# Shaping a minibinder against a DUF1579 protein

The target is a DUF1579 domain-containing protein from Actinomycetes, possibly one domain of a longer chain. Its binding site is a surface of β-strands, rich in aromatic and aliphatic side chains with a few polar groups among them, and bordered by loops.

Target sequence: MTTLRDLDRLVGTWTVSGGATGTVTYAWLDGGHFLVQNIDLHQNGQHVTGIEIIGHHKPFGAEQAEEDVTSRFYGRDGDTLDYVYDLDGDTLTIWGGHRGSPAHYRATFDAEGTTLSGEWVWPGGSYRAIQTKVS

Starting binder sequence: GEEERREAERELNRVLHFFLEAASANVKISDEEKERLIDRSVNAMRVLGVSDDEIAEFKRLVRNAEDSEDYQEIMRFISEKAGVSFQFYV

This is the structural model for those sequences.
Amino acid sequence: MTTLRDLDRLVGTWTVSGGATGTVTYAWLDGGHFLVQNIDLHQNGQHVTGIEIIGHHKPFGAEQAEEDVTSRFYGRDGDTLDYVYDLDGDTLTIWGGHRGSPAHYRATFDAEGTTLSGEWVWPGGSYRAIQTKVS
Amino acid sequence: GEEERREAERELNRVLHFFLEAASANVKISDEEKERLIDRSVNAMRVLGVSDDEIAEFKRLVRNAEDSEDYQEIMRFISEKAGVSFQFYV
């Protein structure tokens, strides 16, 4: 079970290596209800930039926020992508689209919390993606 | 050229994400939507060097798909035959 607060471990700037390279930065949006990821990566000869907003979905008028921690990526090419975040102990899982998706990132924080080592997998392939905290 | 190849890879990535969504939600894809997906994919596959025989098999896989396992088979086909790596922005 993931609380949004547990994702505070991501706050900061990370270099990404492996099948994608570049920089991601996480910071809380004022109010503490959404974690904002800024993305500047290179993958497969493509420069990928955008933002991702991570938190609990709460439609206007709802009494309570939805239970899952979900996100949406907004990219420079106008594409949007949805994810579900699950942090269990030191293991972060990011499901592409919906919880239980056949495409997901799974990674483990090291003891210092400064290296997040994992990989994306999907039907037909995978790549390693290792995040190393710079600040 | 190289720009044409990049655009083809991006388009197949969009198609991969469509099938991922369908597989994850375990929804049916209408025959009309299946034909649109085929049309979008075929041009990109040709740019990336997928053979006509492989494209015919792709069309068969899409037209016959009924459930999440079928959609995953299509995703695997695209990844392996077109050599497209799934792009995740995390």
């Amino acid at each position: 079970m993931t609380t949004l607060r547990d994702l505070d471990r991501l706050v900061g700037t990370w270099t990404v290596s492996g099948g994608a390279t570049g920089t991601v930065t996480y910071a809380w949006l004022d109010g503490g209800h959404f974690l904002v990821q800024n993305i500047d990566l290179h993958q497969n000869g493509q420069h990928v930039t955008g933002i991702e907003i991570i938190g609990h979905h709460k439609p206007f008028g709802a009494e309570q926020a939805e239970e899952d921690v979900t996100s949406r990526f907004y990219g420079r090419d106008g594409d949007t992508l949805d994810y579900v975040y699950d942090l269990d102990g030191d293991t972060l899982t990011i499901w592409g689209g919906h919880r239980g998706s056949p495409a997901h990132y799974r990674a483990t924080f090291d003891a210092e919390g400064t290296t997040l080592s994992g990989e994306w997998v999907w039907p037909g392939g995978s790549y390693r993606a290792i995040q190393t905290k710079v600040s | 050229g190289e720009e044409e190849r990049r655009e083809a890879e991006r388009e197949l990535n969009r198609v991969l994400h469509f099938f991922l969504e369908a597989a994850s939600a375990n929804v049916k894809i209408s025959d009309e939507e299946k034909e649109r997906l085929i049309d979008r994919s075929v041009n990109a596959m040709r740019v990336l060097g997928v053979s006509d025989d492989e494209i015919a098999e792709f069309k068969r896989l899409v037209r016959n798909a009924e459930d999440s396992e079928d959609y995953q088979e299509i995703m695997r086909f695209i990844s392996e035959k077109a050599g497209v790596s799934f792009q995740f922005y995390v």

The 90-residue binder meets this site with three segments. Helix 1 runs past target Gln46, Asp79, Leu81 and His98. Helix 4 lies against target Trp122, Pro123 and Gly124. The C-terminal tail reaches across the strands toward target Tyr83, Trp120 and Tyr127.

Each variant is made from, and compared with, the best design so far, called the parent. All structures and outcomes here come from computational prediction, and none has been measured in an experiment.

## Variant 1: Glu9→Asp

Glu9→Asp leaves predicted affinity about where it was, and the parent stays. This helix 1 glutamate only grazes target Asn44 and Gln46, and the shorter aspartate just brushes Gln46. With the charge preserved, there seems to be little to lose at such a peripheral position.

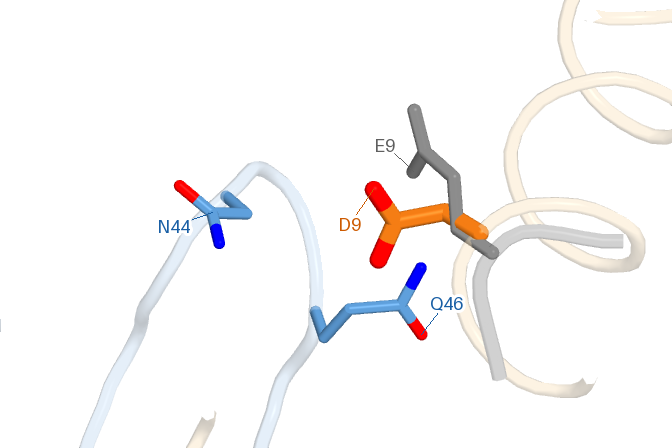
Binder Glu9→Asp beside target Asn44 and Gln46, with the old side chain in gray, the new one in orange and target residues in blue. Dashes in these pictures mark polar contacts in a single prediction; the description keeps to bonds found in a majority of the models.

## Variant 2: Ser79→Thr + Ser85→Met

With Ser79→Thr + Ser85→Met, the modelled interaction gets stronger, and this becomes the parent. On helix 4, threonine keeps serine's hydrogen bond to target Trp122, now rests against that residue too, and hydrogen bonds to the backbone of target Pro123. In the tail, where serine lay against target Trp122, methionine also reaches Gly19, Asn44 and Tyr127. Both edits add nonpolar surface beside aromatic rings, so either could be responsible.

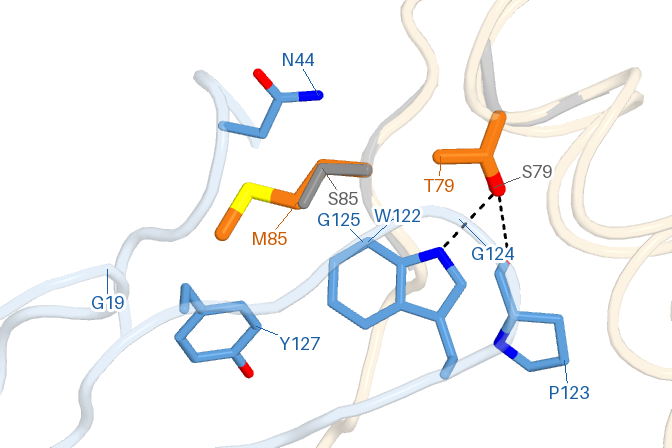
Binder Ser79→Thr + Ser85→Met with target Gly19, Asn44, Trp122, Pro123 and Tyr127.

## Variant 3: Arg76→Ile + Phe88→Tyr

Arg76→Ile + Phe88→Tyr makes no clear difference to predicted binding, so neither edit is kept. Isoleucine on helix 4 covers target Pro123 and Gly124 as arginine did. In the tail, Phe88 sits among target Ala103, Trp120, Trp122 and Tyr127. Tyrosine keeps Trp120 but shifts toward target Leu81, Tyr83 and Gly96, hydrogen bonding to the backbone of Asp82 and Gly97. Contacts lost elsewhere, including binder Met85 against target Trp122, may offset these gains.

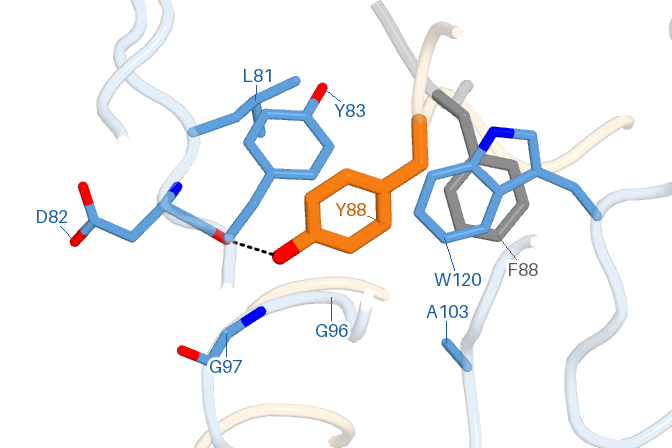
Binder Phe88→Tyr among target Leu81, Asp82, Tyr83, Gly97 and Trp120.

## Variant 4: Arg76→Leu + Tyr89→Arg

After Arg76→Leu + Tyr89→Arg, predicted affinity falls sharply, and the parent stands. Leucine holds target Pro123 but lets go of Gly124. Tail residue 89 leaves target Val48 and Leu81 for Ile39 and Tyr83, forming a salt bridge with target Glu52 and a hydrogen bond to target Tyr85. That looks attractive, but binder Val90 loses its contacts with target Glu52, Phe73 and Tyr83. Fitting a long, charged side chain among these largely nonpolar residues may cost more than the salt bridge returns.

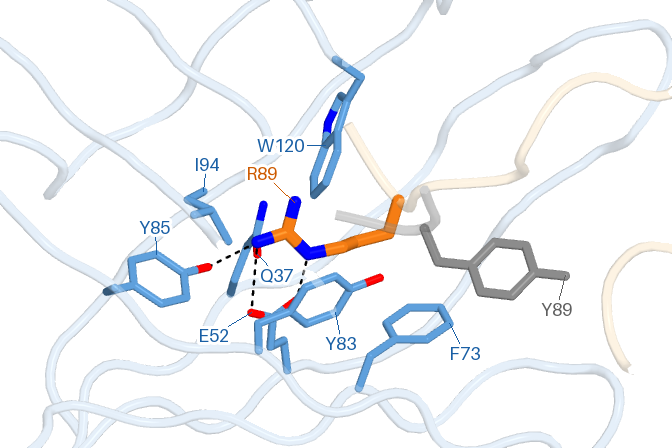
Binder Tyr89→Arg with target Glu52, Phe73, Tyr83 and Tyr85.

## Variant 5: Met85→Ile + Gln87→Leu + Phe88→Trp

Met85→Ile + Gln87→Leu + Phe88→Trp is about as likely to bind as the parent, by the model, and is set aside. Isoleucine keeps most of methionine's partners, while leucine stays against target Gln43 without glutamine's hydrogen bond. Tryptophan occupies much the same place as phenylalanine, trading target Trp122 for Gly96 and adding a backbone hydrogen bond to Gln43. The tail appears to accept several hydrophobic shapes.

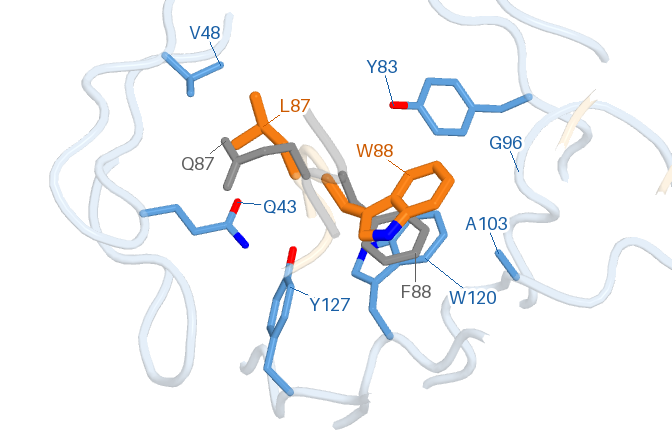
Binder Gln87→Leu + Phe88→Trp near target Gln43, Gly96, Trp120 and Tyr127.

## Variant 6: Arg76→Lys + Phe86→His + Val90→Ala

Under Arg76→Lys + Phe86→His + Val90→Ala, the modelled interaction holds steady, and the parent is unchanged. Lysine preserves the contacts with target Pro123 and Gly124, and histidine replaces one ring with another against target Trp122. The terminal alanine gives up valine's packing against target Glu52, Phe73, Tyr83 and Trp120. Either that packing matters little or other changes compensate.

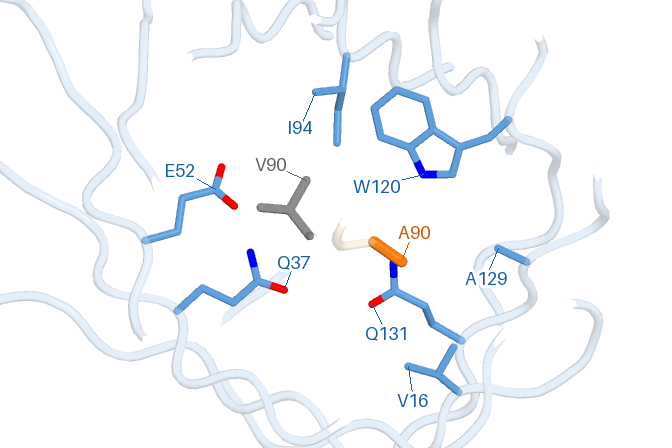
Binder Val90→Ala with target Gln37, Glu52, Ile94 and Trp120.

## Variant 7: Ser24→Ala

Ser24→Ala is predicted to have little effect on binding and is not carried forward. Serine on helix 1 touches target His98 and Ser101, and alanine retains only His98. The hydroxyl seems dispensable.

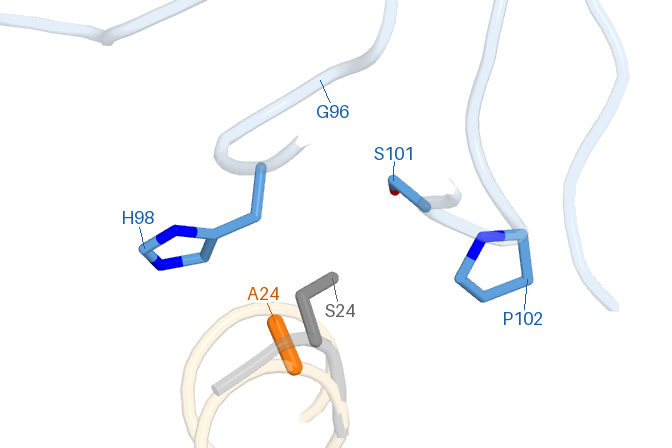
Binder Ser24→Ala beside target His98 and Ser101.

## Variant 8: Arg6→His + Arg76→Gly

Arg6→His + Arg76→Gly is predicted to diminish binding, so the parent remains. Histidine on helix 1 settles against target Gln46, which arginine only skimmed. Glycine, however, nearly loses touch with target Pro123 and Gly124, and binder Thr79 loses its hydrogen bond to the Pro123 backbone. Glycine is the likelier cause, since it removes the side chain and tends to loosen a helix, although the pair does not isolate it.

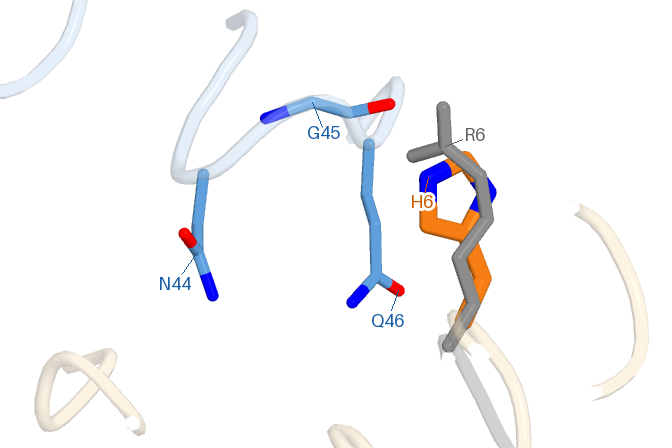
Binder Arg6→His next to target Asn44, Gly45 and Gln46.

## Variant 9: Leu20→Ser + Thr79→Tyr + Tyr89→Met

Leu20→Ser + Thr79→Tyr + Tyr89→Met weakens the modelled interaction and is dropped. Serine on helix 1 scarcely reaches the patch that leucine covered, formed by target Gly96, Pro102 and Ala103. Tyrosine at binder position 79 lies along target Trp122, Gly124 and Gly125 but lacks threonine's hydrogen bonds. Methionine keeps target Phe73 while losing Val48 and Leu81. Each edit gives something up, so the blame cannot be assigned.

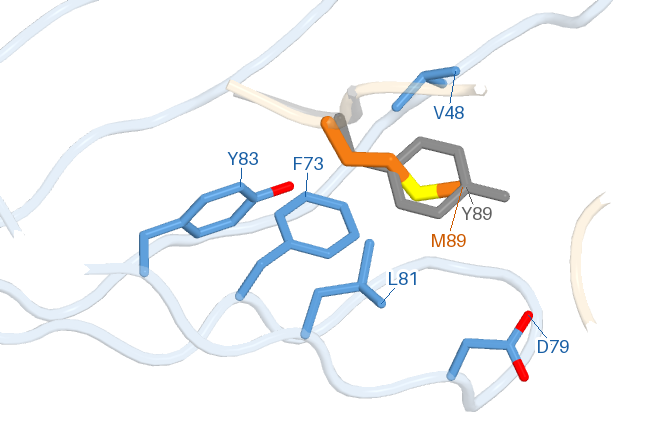
Binder Tyr89→Met with target Val48, Phe73 and Leu81.

## Variant 10: Phe86→Ala

Phe86→Ala makes the design far more likely to bind, by the model, and it becomes the parent. Alanine still touches target Trp122, as phenylalanine did, and the differences appear around it. Binder Met85 and Phe88 gain backbone hydrogen bonds to target Asn44 and Tyr127 respectively, and binder Ala23 meets target Pro102, although binder Val90 leaves target Trp120. The gain belongs to this edit alone. A plausible reading is that the ring hindered the neighbouring backbone from settling against the target.

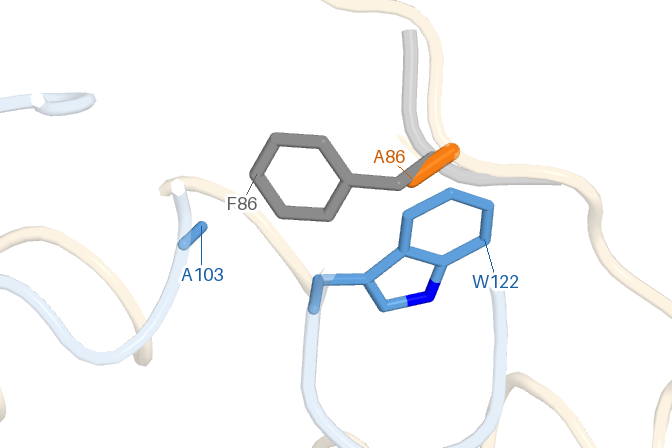
Binder Phe86→Ala with target Ala103 and Trp122.

## Variant 11: Met85→Val + Ala86→Met + Tyr89→Asn

With Met85→Val + Ala86→Met + Tyr89→Asn, predicted affinity rises, and all three edits pass into the parent. Valine keeps methionine's packing partners and adds target Gln43, though the backbone hydrogen bond to Asn44 goes. Binder Met86 stays on target Trp122 and gains a backbone hydrogen bond to Gln43.

The largest rearrangement is at binder position 89. Tyrosine lay against target Val48, Phe73 and Leu81. Asparagine instead hydrogen bonds to target Glu52 and Tyr85 through its side chain, and to target Gln37 and Tyr83 through its backbone. A small neutral amide seems well matched to these polar groups, though its contribution is not isolated.

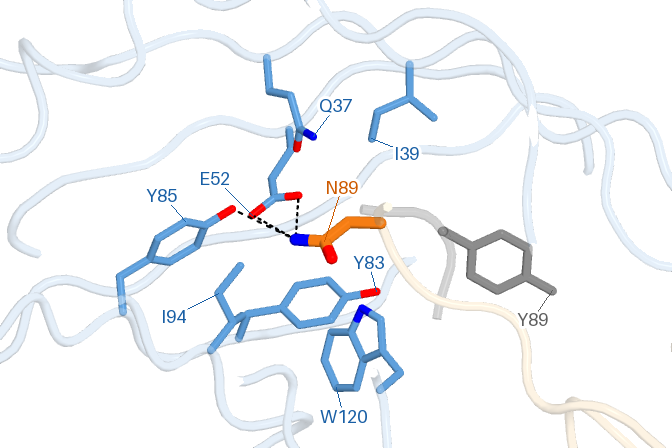
Binder Tyr89→Asn among target Gln37, Glu52, Tyr83 and Tyr85.

## Variant 12: His17→Glu + Ser24→Tyr + Gln87→Ile

His17→Glu + Ser24→Tyr + Gln87→Ile is less likely to bind, by the model, and is not kept. Glutamate on helix 1 retains histidine's contact with target Leu81, tyrosine adds target Gly97, and isoleucine adds target Gln43. Yet binder Arg14, Leu20 and Ala25 lose their packing against target Asp79, Gly96 and His98 respectively. The bulky tyrosine may nudge helix 1 away, or glutamate may sit poorly near the target's acidic Asp79.

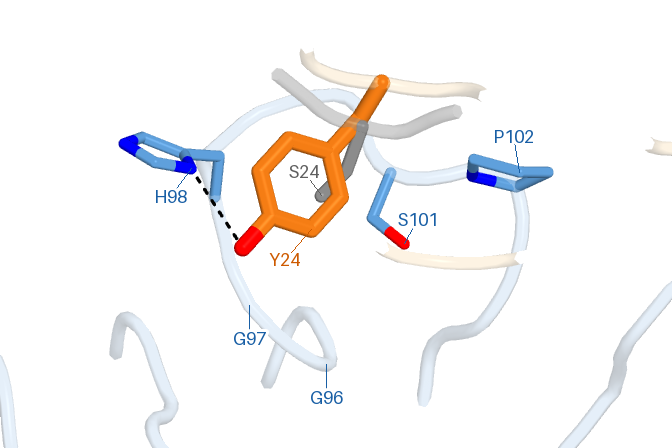
Binder Ser24→Tyr beside target Gly97, His98 and Ser101.

## Variant 13: Leu20→Phe + Glu80→Asp

Leu20→Phe + Glu80→Asp lowers predicted affinity, leaving the parent in place. Glu80 on helix 4 hardly reaches target Gly124, and aspartate makes no lasting contact. Phenylalanine keeps leucine's partners and adds target Ser101, but binder Glu21 and Ala25 lose target His98, and binder Ser24 loses Ser101. The ring may be too large for helix 1 to lie close, although aspartate's lower helix propensity could also contribute.

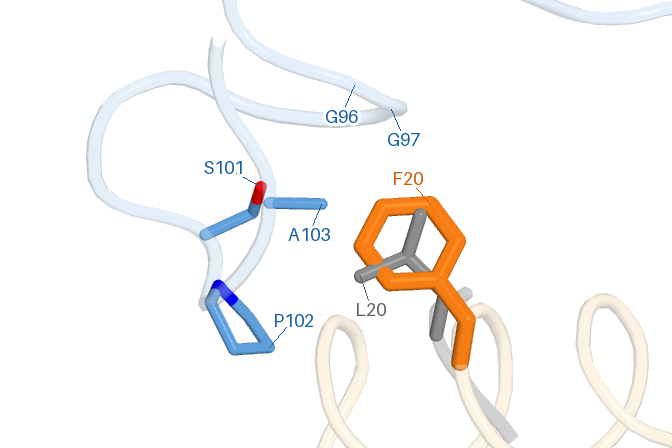
Binder Leu20→Phe with target Gly96, Ser101, Pro102 and Ala103.

## Variant 14: Asn89→Arg

With Asn89→Arg, the modelled interaction gets weaker, so asparagine stays. Arginine again forms a salt bridge with target Glu52 and a hydrogen bond to target Tyr85. However, the residue's backbone hydrogen bonds to target Gln37 and Tyr83 disappear, as does the one from binder Met86 to target Gln43. This single edit suggests that seating the tail's backbone is worth more here than pairing charges.

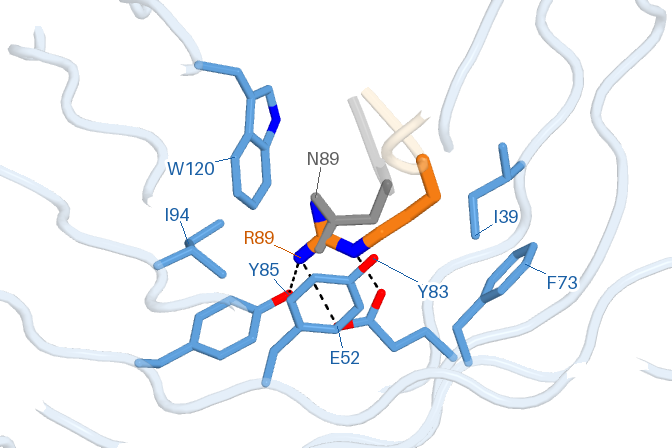
Binder Asn89→Arg among target Ile39, Glu52, Phe73, Tyr83 and Tyr85.

## Variant 15: Gln72→Phe + Met86→Phe

Gln72→Phe + Met86→Phe is predicted to diminish binding greatly and is discarded. On helix 4, residue 72 keeps target Pro102 but loses Pro123. Binder Phe86 still meets target Trp122 but lacks the backbone hydrogen bond to Gln43, and binder Leu20 slips off target Pro102. The result agrees with the earlier benefit of removing this ring, though Gln72→Phe may share the responsibility.

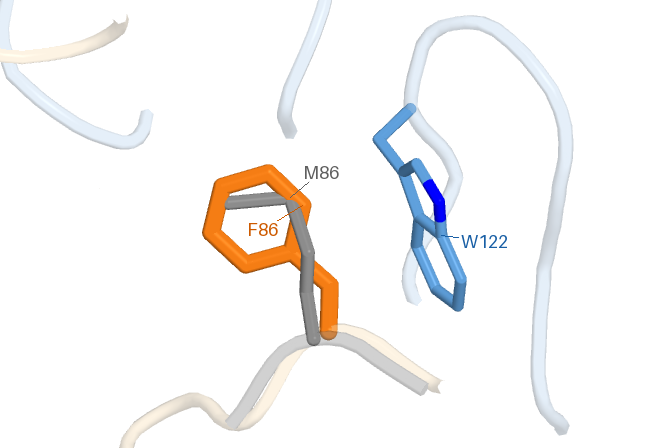
Binder Met86→Phe beside target Trp122.

## Variant 16: Val84→Leu + Met86→Ala

Val84→Leu + Met86→Ala leaves predicted affinity essentially level, and the parent is retained. Loop residue 84 only brushes target Trp122 in either form. Alanine keeps methionine's contact with Trp122 and its backbone hydrogen bond to target Gln43. Some neighbouring tail contacts lapse without evident cost, suggesting that methionine's length is not essential.

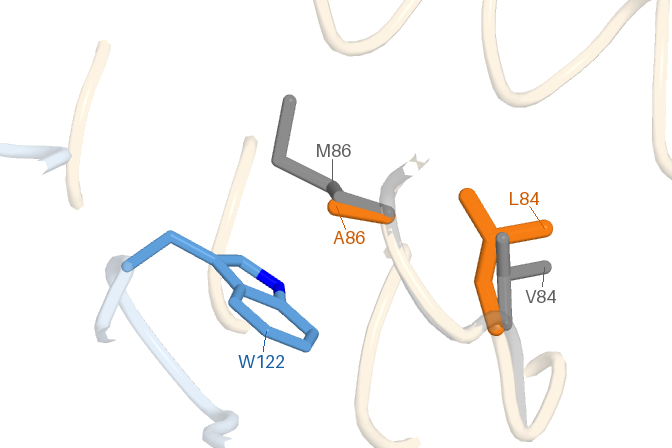
Binder Val84→Leu + Met86→Ala beside target Trp122.

## The best design and what the target wants

The best design is variant 11, which differs from the start by Ser79→Thr + Ser85→Val + Phe86→Met + Tyr89→Asn. By the model, it is far more likely to bind than the starting binder, and its interface is predicted with confidence.

Final binder sequence: GEEERREAERELNRVLHFFLEAASANVKISDEEKERLIDRSVNAMRVLGVSDDEIAEFKRLVRNAEDSEDYQEIMRFITEKAGVVMQFNV

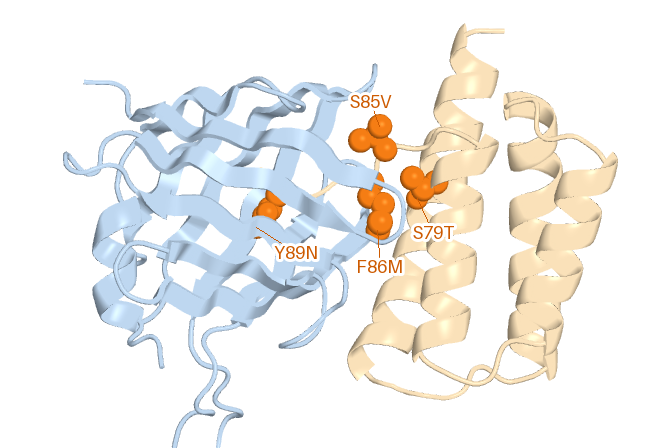
The whole final complex, with the target in pale blue, the binder in pale orange and side chains that differ from the start as orange spheres.

Along helix 1, the predictions favor a close fit, with a medium-sized aliphatic residue, Leu20, on target Gly96, Pro102 and Ala103, and a small residue at position 24 beside target His98. Binder Arg14 and Glu21 supply polar contacts to target Asp79 and His98. On helix 4, they favor a side chain at 76 that covers target Pro123 and Gly124, as arginine, lysine and isoleucine do, and threonine at 79 to hydrogen bond with target Trp122 and Pro123. Variants with serine or phenylalanine at 20, tyrosine at 24 or 79, or glycine at 76 fare worse, though always in company with other edits.

In the tail, the predictions favor a nonpolar residue at 85 and an aromatic one at 88, near target Trp120, Trp122 and Tyr127. Position 86 does best with alanine or flexible methionine, and position 89 with asparagine among the target's Gln37, Glu52, Tyr83 and Tyr85. The clearest things to avoid, each supported by a single-edit comparison, are phenylalanine at 86 and arginine at 89. In both cases the model prefers a smaller side chain, apparently because it helps the tail's backbone hydrogen bond to the target.